# Mutational analysis of a minibinder against a Providencia cyclophilin-like fold protein

The target is a cyclophilin-like fold protein from Providencia, possibly a single domain of it.

Target sequence: MRKLMQALSLIVLLSSSDLFAEGDVMLKIQLETSSGEIATATLIDNQPAKDFYNSLPLTLTLSDFADTEKQARGLPNSLNTKESPKGYQPKSGDLAHYKPWNNFIIFYNDDNFANGLVLLGHLDNNIVIFSQKGDITVTMTKITP

Starting binder sequence: DAIEALFRILEEILPHFSPSDADQFREMKEDIQEMKEKVQETGDEEDLEDLENMQAQFVKFAASQIKEYLSQ

Backbone model:
Amino acid sequence: MRKLMQALSLIVLLSSSDLFAEGDVMLKIQLETSSGEIATATLIDNQPAKDFYNSLPLTLTLSDFADTEKQARGLPNSLNTKESPKGYQPKSGDLAHYKPWNNFIIFYNDDNFANGLVLLGHLDNNIVIFSQKGDITVTMTKITP
Amino acid sequence: DAIEALFRILEEILPHFSPSDADQFREMKEDIQEMKEKVQETGDEEDLEDLENMQAQFVKFAASQIKEYLSQ
């Protein structure tokens, strides 16, 4: 009985892992600046991140906000945050969305917990592109598997 | 209240803002004022939560701008 229940748990974990490996080829995006600098990011598996991914390609001009982030308001479509936690504590490299402004955010420093903040993903590389002071125009595109 | 005091402080130092920071300040102030009116009309708890979150982000912005101004 215990080995059968352990085997069923393992099968469920393997099936979930196989499903995540196939249907969870992590959604990835490219970010290219107007000066030709390139970074990539991996999105997490939540509804706002899927909605954001499906809105691409997108070009935004990001502005510094509070020495912790670049952000742009006016995403073309609202993201569905109905199932999202009330907030989270951001870390450097996070891609995020702040519900009240309907914006897109790249964090380049850690910050305190913020209500209304929704994690979308994380930069794979080249965070330094976004930590330099001044506006930066970025074109974001899907990286197809 | 504390938010109105911060509006007045930032307005006094506004000439020293970058164009981007000035635009952000004006937009946040306008949006907070609009949400205050909406909350008065609706009494909706979700609108009140959005207002409180907007105000918290504005406090973060204001603190950052004041710190930058004082360090010049």
């Amino acid at each position: 009985m215990r080995k059968l229940m352990q085997a069923l748990s393992l099968i469920v974990l393997l099936s979930s892992s196989d499903l995540f490996a196939e249907g969870d080829v992590m959604l990835k995006i490219q970010l290219e600046t107007s000066s030709g600098e390139i970074a990539t990011a991996t999105l997490i598996d939540n509804q706002p991140a899927k909605d954001f991914y499906n809105s691409l390609p997108l070009t935004l001009t990001l502005s510094d906000f509070a020495d912790t982030e670049k952000q742009a308001r006016g995403l073309p479509n609202s993201l569905n945050t109905k199932e999202s936690p009330k907030g989270y504590q951001p870390k450097s490299g996070d891609l995020a969305h702040y519900k009240p402004w309907n914006n897109f955010i790249i964090f380049y420093n850690d910050d305190n917990f913020a209500n209304g903040l929704v994690l979308l993903g994380h930069l794979d590389n080249n965070i330094v592109i976004f930590s330099q002071k001044g506006d930066i125009t970025v074109t974001m595109t899907k990286i197809t598997p | 209240d504390a938010i109105e005091a911060l509006f007045r402080i930032l307005e006094e130092i506004l000439p020293h803002f970058s164009p981007s920071d000035a635009d952000q300040f004006r937009e946040m102030k306008e949006d907070i004022q609009e949400m205050k009116e909406k909350v008065q009309e609706t009494g909706d708890e979700e609108d009140l939560e959005d207002l409180e979150n907007m105000q918290a982000q504005f406090v973060k912005f204001a603190a950052s701008q004041i710190k930058e101004y004082l360090s010049q």

All structures and binding outcomes reported here are computed; none is measured.

## 1. K60M

K60, on the binder's third helix, lies against target F65 and A66, hydrogen-bonds to T68 and forms salt bridges with E69 and D111. Should K60M be adopted, the target is predicted to be held far more weakly. The variant cannot be placed on the target reliably. Methionine is long but uncharged, which suggests that the site needs lysine's amino group.

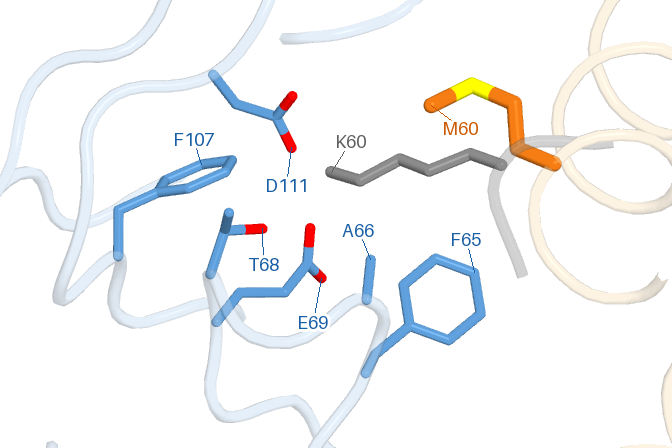
K60M near target F65, T68, E69 and D111, with the old side chain gray, the new one orange and target residues blue. The close-ups each come from a single predicted structure, whose polar contacts are dashed; a bond that most other predictions lack is treated as absent in the text.

## 2. S20D/D21Q/K60V

K60 changes together with two helix 2 residues: S20, which hydrogen-bonds to target S63 and D135, and D21, which grazes target D64. Adding these mutations should make predicted binding much weaker. D20 keeps the S63 bond but brings a like charge near D135, Q21 makes no lasting contact, and V60 only brushes F65 and A66. Binder E68 also loses its salt bridge to target K133. Repulsion and the missing lysine may both contribute.

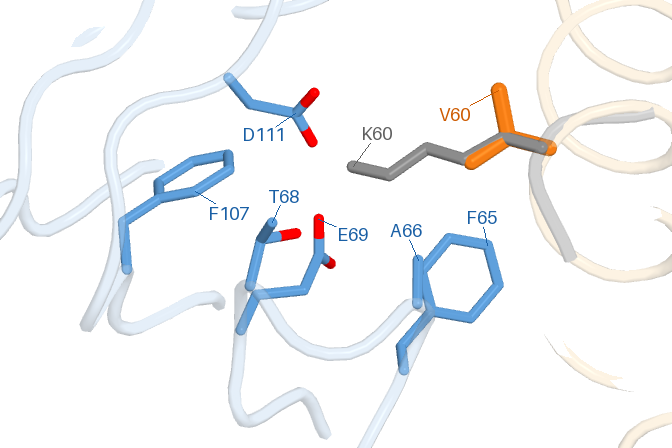
K60V beside target F65, A66, E69 and D111.

## 3. K60E

This mutation reverses the binder charge that pairs with target E69 and D111. With K60E in place, the target is modelled as engaged far worse than by the reference, still the starting design. No reliable binding mode emerges, probably because glutamate would face two other carboxylates.

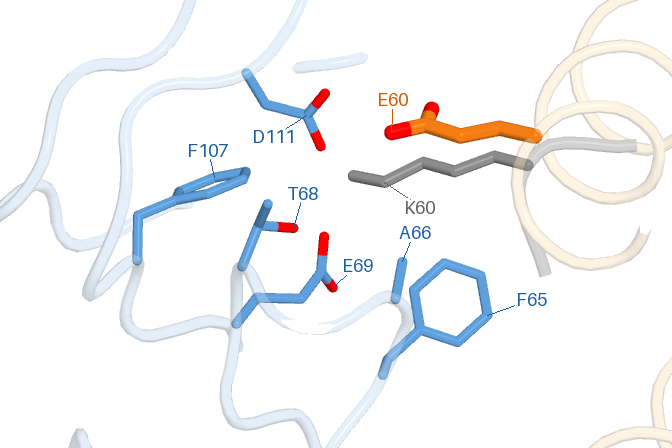
K60E with target T68, E69 and D111.

## 4. E49D

Binder E49, in helix 3, forms a salt bridge with target K86. E49D is expected to leave binding about as is, and the reference stays. The shorter aspartate has no persistent partner, so this bridge appears to contribute little.

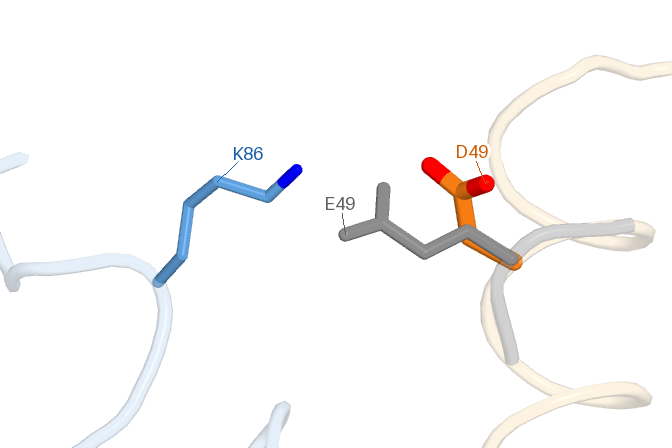
E49D and target K86.

## 5. S64F

Binder S64, late in helix 3, rests against target loop residue A66. With S64F, the binder may well bind more avidly, according to the prediction, and this variant becomes the reference. F64 covers both A66 and D67, although binder K60 loses contact with A66 and binder E68 with target K133. The ring likely buries more of the loop than serine can.

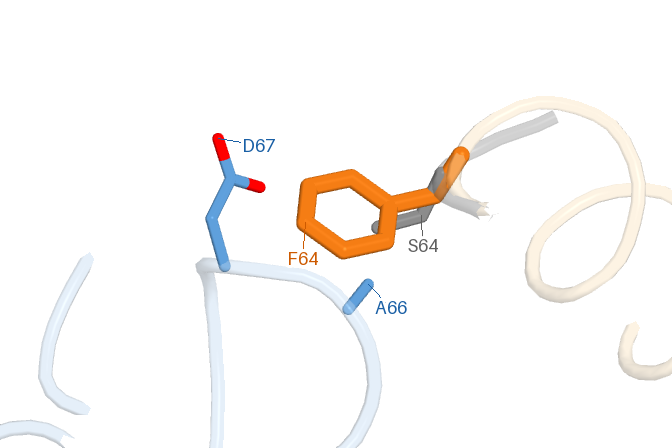
S64F next to target A66 and D67.

## 6. N53Y/M54F

In helix 3, binder N53 touches target N115 and makes a backbone hydrogen bond to Y98, while binder M54 lies against target P100 and W101. Should N53Y/M54F be adopted, the computed hold on the target is far weaker. Both rings keep those contacts and Y53 adds P100 and G116, while binder D31 leaves W101. The contacts do not explain so large a loss, though crowding is possible.

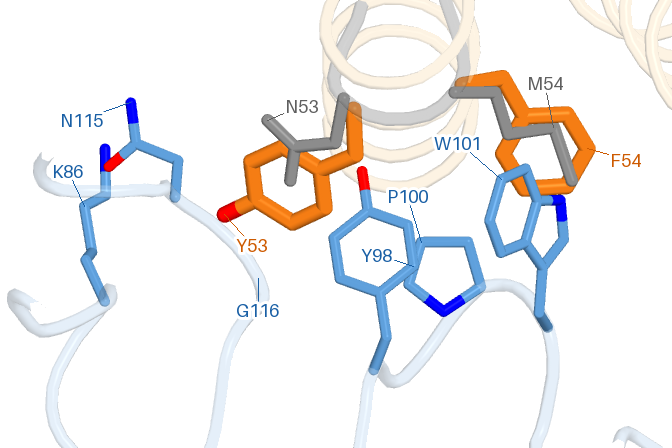
N53Y and M54F among target Y98, P100, W101 and N115.

## 7. M28F/D31F/E46M

In helix 2, binder M28 contacts target F65 and W101, and binder D31 touches W101 and pairs with R73. Binder E46, in helix 3, pairs with target K99. Adding these mutations should weaken modelled binding sharply. F28 keeps methionine's partners, F31 meets P100 and W101, and M46 scarcely reaches K99. Both salt bridges go, as do hydrogen bonds from binder S20 and Q24 to target S63 and Q71. Two added rings may displace helix 2.

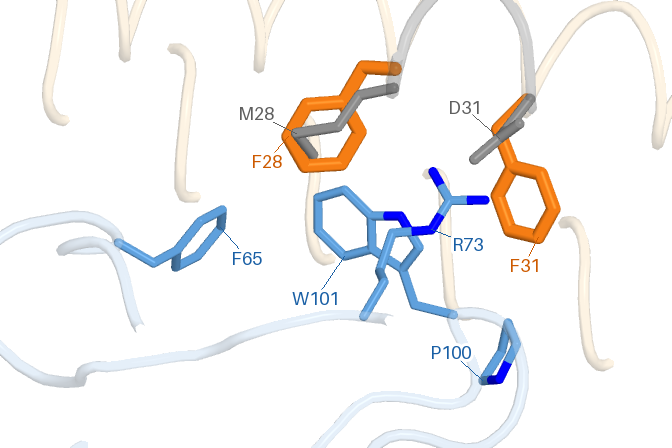
M28F and D31F around target F65, R73, P100 and W101.

## 8. E46D

This mutation shortens the binder glutamate that pairs with target K99. With E46D in place, the target is predicted to be engaged about as well as by the reference, which is retained. D46 makes no stable contact, suggesting that this bridge is also dispensable.

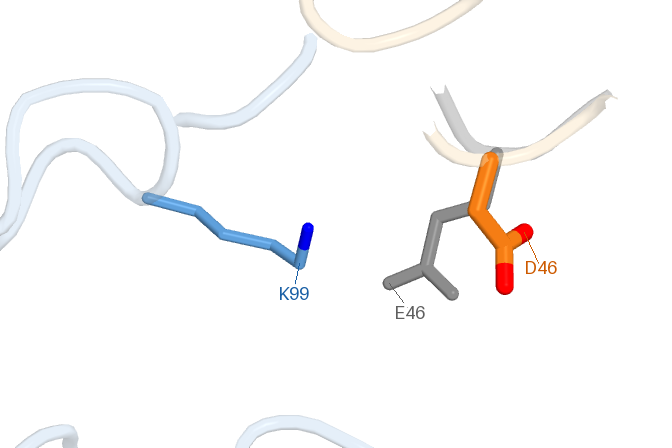
E46D and target K99.

## 9. M54Q

Binder M54 sits against target P100 and W101. M54Q is expected to leave binding essentially unchanged and is not carried forward. Q54 keeps only P100; elsewhere, binder D31 leaves W101 and binder K60 gains packing against target A66 and T68. The position seems to tolerate a polar side chain of similar length.

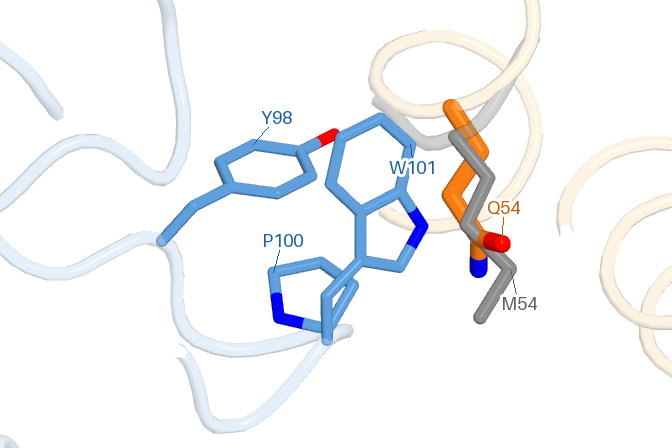
M54Q beside target Y98, P100 and W101.

## 10. D50F/F64K

Binder D50, in helix 3, pairs with target K99, and binder F64 covers target A66 and D67. With D50F/F64K, the binder may well bind far less avidly, as modelled. F50 only skims P100, while K64 keeps both loop contacts and forms a salt bridge with D67. Binder Q24 and K60 lose hydrogen bonds to target Q71 and T68. The new charge pair apparently cannot offset losing the ring, the K99 bridge or both.

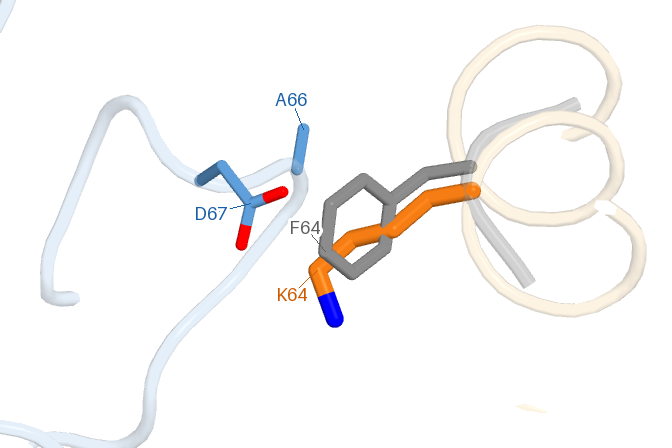
F64K with target A66 and D67.

## 11. D31N/E49S/F61L

Binder D31 and E49 pair with target R73 and K86, respectively, and binder F61, in helix 3, contacts target F65. Should these mutations be adopted, the target is predicted to be held more weakly. N31 still touches W101 and L61 still touches F65, but both bridges disappear, along with hydrogen bonds to target S63 and Q71. Since the K86 bridge seemed expendable earlier, positions 31 and 61 are the likelier causes.

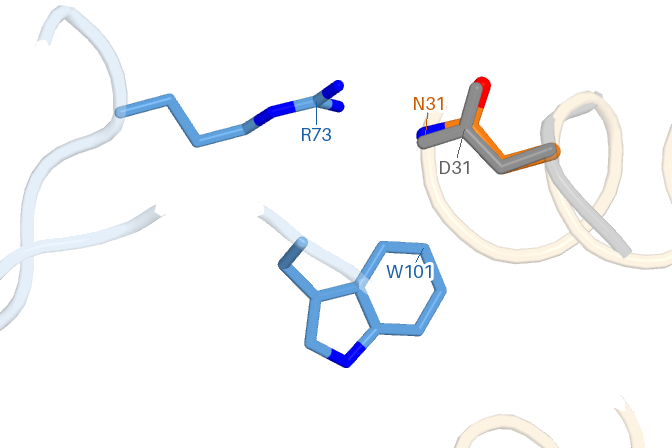
D31N near target R73 and W101.

## 12. F61Y

This mutation adds a hydroxyl to the binder ring that meets target F65. Adding F61Y should make computed binding weaker. Y61 still contacts F65, and a few contacts form elsewhere, but binder S20, Q24 and K60 lose hydrogen bonds to target S63, the D64 backbone and T68, respectively. Accommodating the hydroxyl may shift both helices.

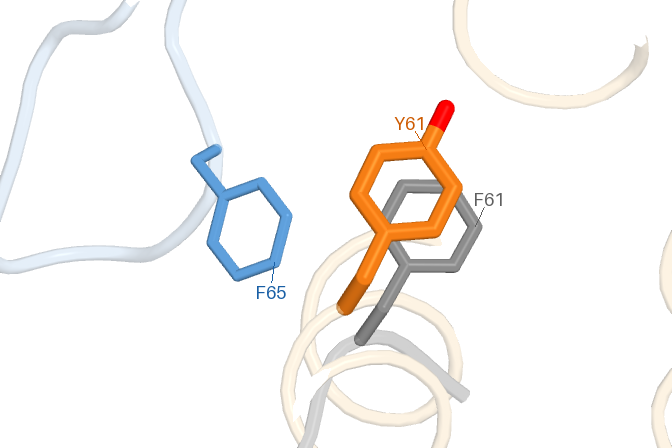
F61Y against target F65.

## 13. D31E/F61V/F64G

Binder D31 contacts target R73 and W101, while binder F61 and F64 cover the target's F65–D67 stretch. With these mutations in place, predicted engagement is far worse than for the reference. The binder finds no dependable position on the target. Removing two rings and placing glycine in a helix are plausible causes, though no mutation is isolated.

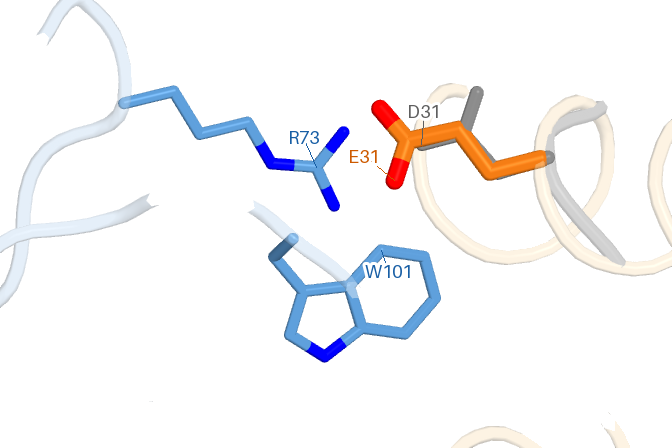
D31E near target R73 and W101, with the variant laid onto the earlier design's pose.

## 14. D50M/F64L

Binder D50 again supplies the bridge to target K99, and binder F64 the cover for target A66 and D67. D50M/F64L is expected to weaken binding greatly. M50 contacts P100 and L64 keeps both loop partners, but binder K60 loses its F65 and T68 contacts and binder Q24 its bond to Q71. As in variant 10, the cost could arise at either position.

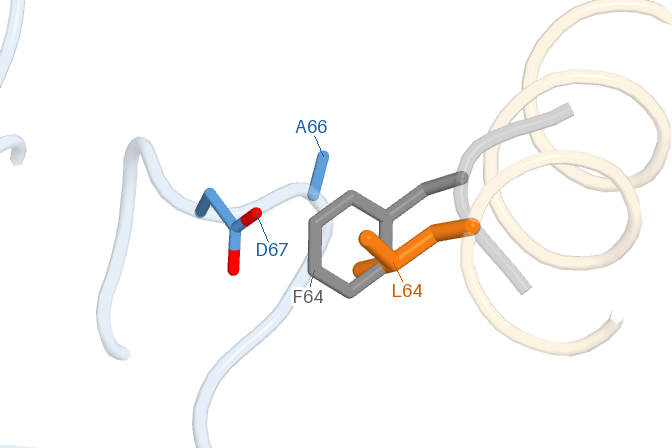
F64L beside target A66 and D67.

## 15. E27L/D31I

Binder E27 and D31, a turn apart in helix 2, both form salt bridges with target R73, and D31 also touches W101. With E27L/D31I, the binder may well bind more avidly in the prediction, and this variant becomes the reference. L27 lies against R73 and W101, whereas I31 only grazes P100 and W101. Binder Q24 gains packing against F65 and W101, although hydrogen bonds to target D64, Y98 and T68 lapse. Nonpolar cover of W101 and the arginine side chain may be worth more than the two bridges.

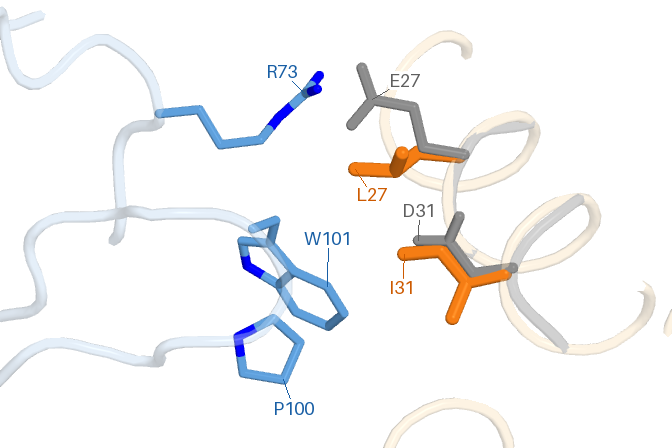
E27L and D31I near target R73, P100 and W101, with the old binder laid onto the new pose.

## 16. S18T/I31S/Q57R

Binder S18 lies in a loop without regular target contact. Binder I31 lightly touches target P100 and W101, and binder Q57, in helix 3, brushes target F65, Y98 and A114. Should these mutations be adopted, the modelled hold on the target is weaker. T18 stays unengaged, S31 hydrogen-bonds to W101, and R57 contacts F65, Y98 and W101 while pairing with E69. Binder Q24, however, loses F65, Q71 and W101. A small polar residue at 31 may loosen helix 2, though the mutations cannot be separated.

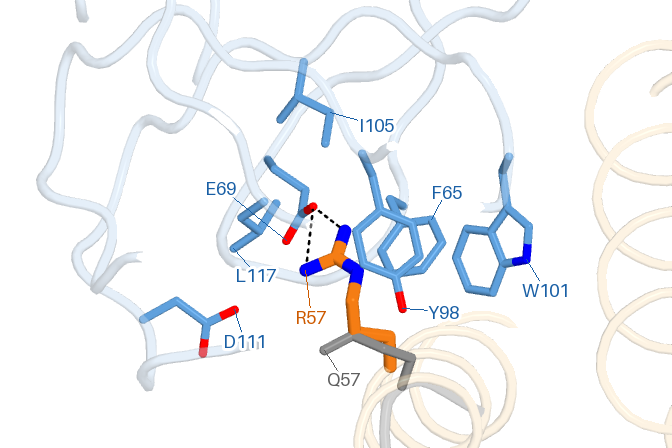
Q57R among target F65, E69, Y98 and W101.

## 17. L27F/M54Q/Q57R

Binder L27 contacts target R73 and W101, binder M54 contacts target Y98, P100 and W101, and binder Q57 makes only glancing contacts. Adding these mutations should make predicted binding tighter, and all three are carried forward. F27 keeps leucine's partners, and Q54 touches P100 and hydrogen-bonds to W101. R57 again lies against the three aromatic residues and pairs with E69. Binder D23 gains a salt bridge to target R73, and binder S20 and K60 regain bonds to D135 and T68. M54Q was neutral alone and Q57R also appeared in a weaker variant, so the gain is assigned only to the combination.

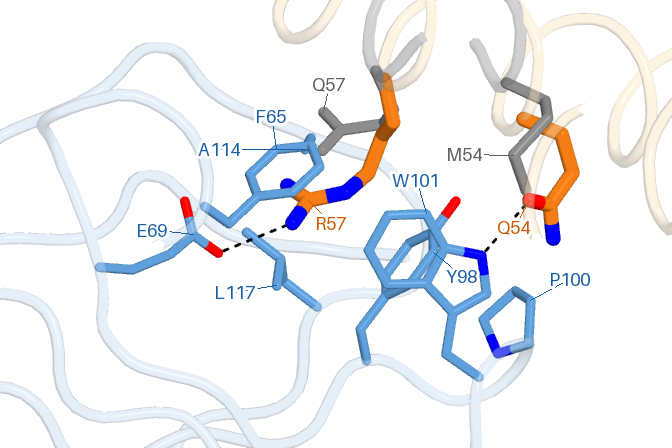
Q57R and M54Q with target F65, E69, Y98, P100 and W101.

## Final design and target preferences

Variant 17 is the best design overall. It carries E27F/D31I/M54Q/Q57R/S64F and is predicted to bind far better than the starting binder, with a confidently modelled interface.

Final binder sequence: DAIEALFRILEEILPHFSPSDADQFRFMKEIIQEMKEKVQETGDEEDLEDLENQQARFVKFAAFQIKEYLSQ

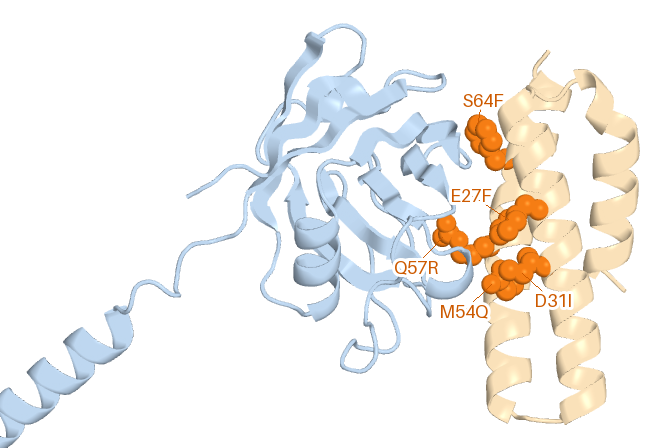
The final complex, with the target pale blue, the binder pale orange and side chains that differ from the start as orange spheres.

The predictions favor lysine at binder position 60, facing target E69 and D111, and phenylalanine at binder positions 61 and 64, covering target F65, A66 and D67. Single mutations support all three. Combined mutations favor nonpolar residues at binder positions 27 and 31 near target W101, and an arginine at 57 that lies against the aromatic residues and reaches E69. Binder position 54 accepts methionine or glutamine, while binder M28 contacts target F65 and W101, and binder S20 and Q24 supply hydrogen bonds along helix 2. The salt bridges from binder positions 46 and 49 appear optional.

The predictions argue against neutral or acidic replacements for binder K60 and against tyrosine at 61. With less certainty, they disfavor an acid at binder position 20, paired rings at 28/31 or 53/54, and replacing D50 and F64 together.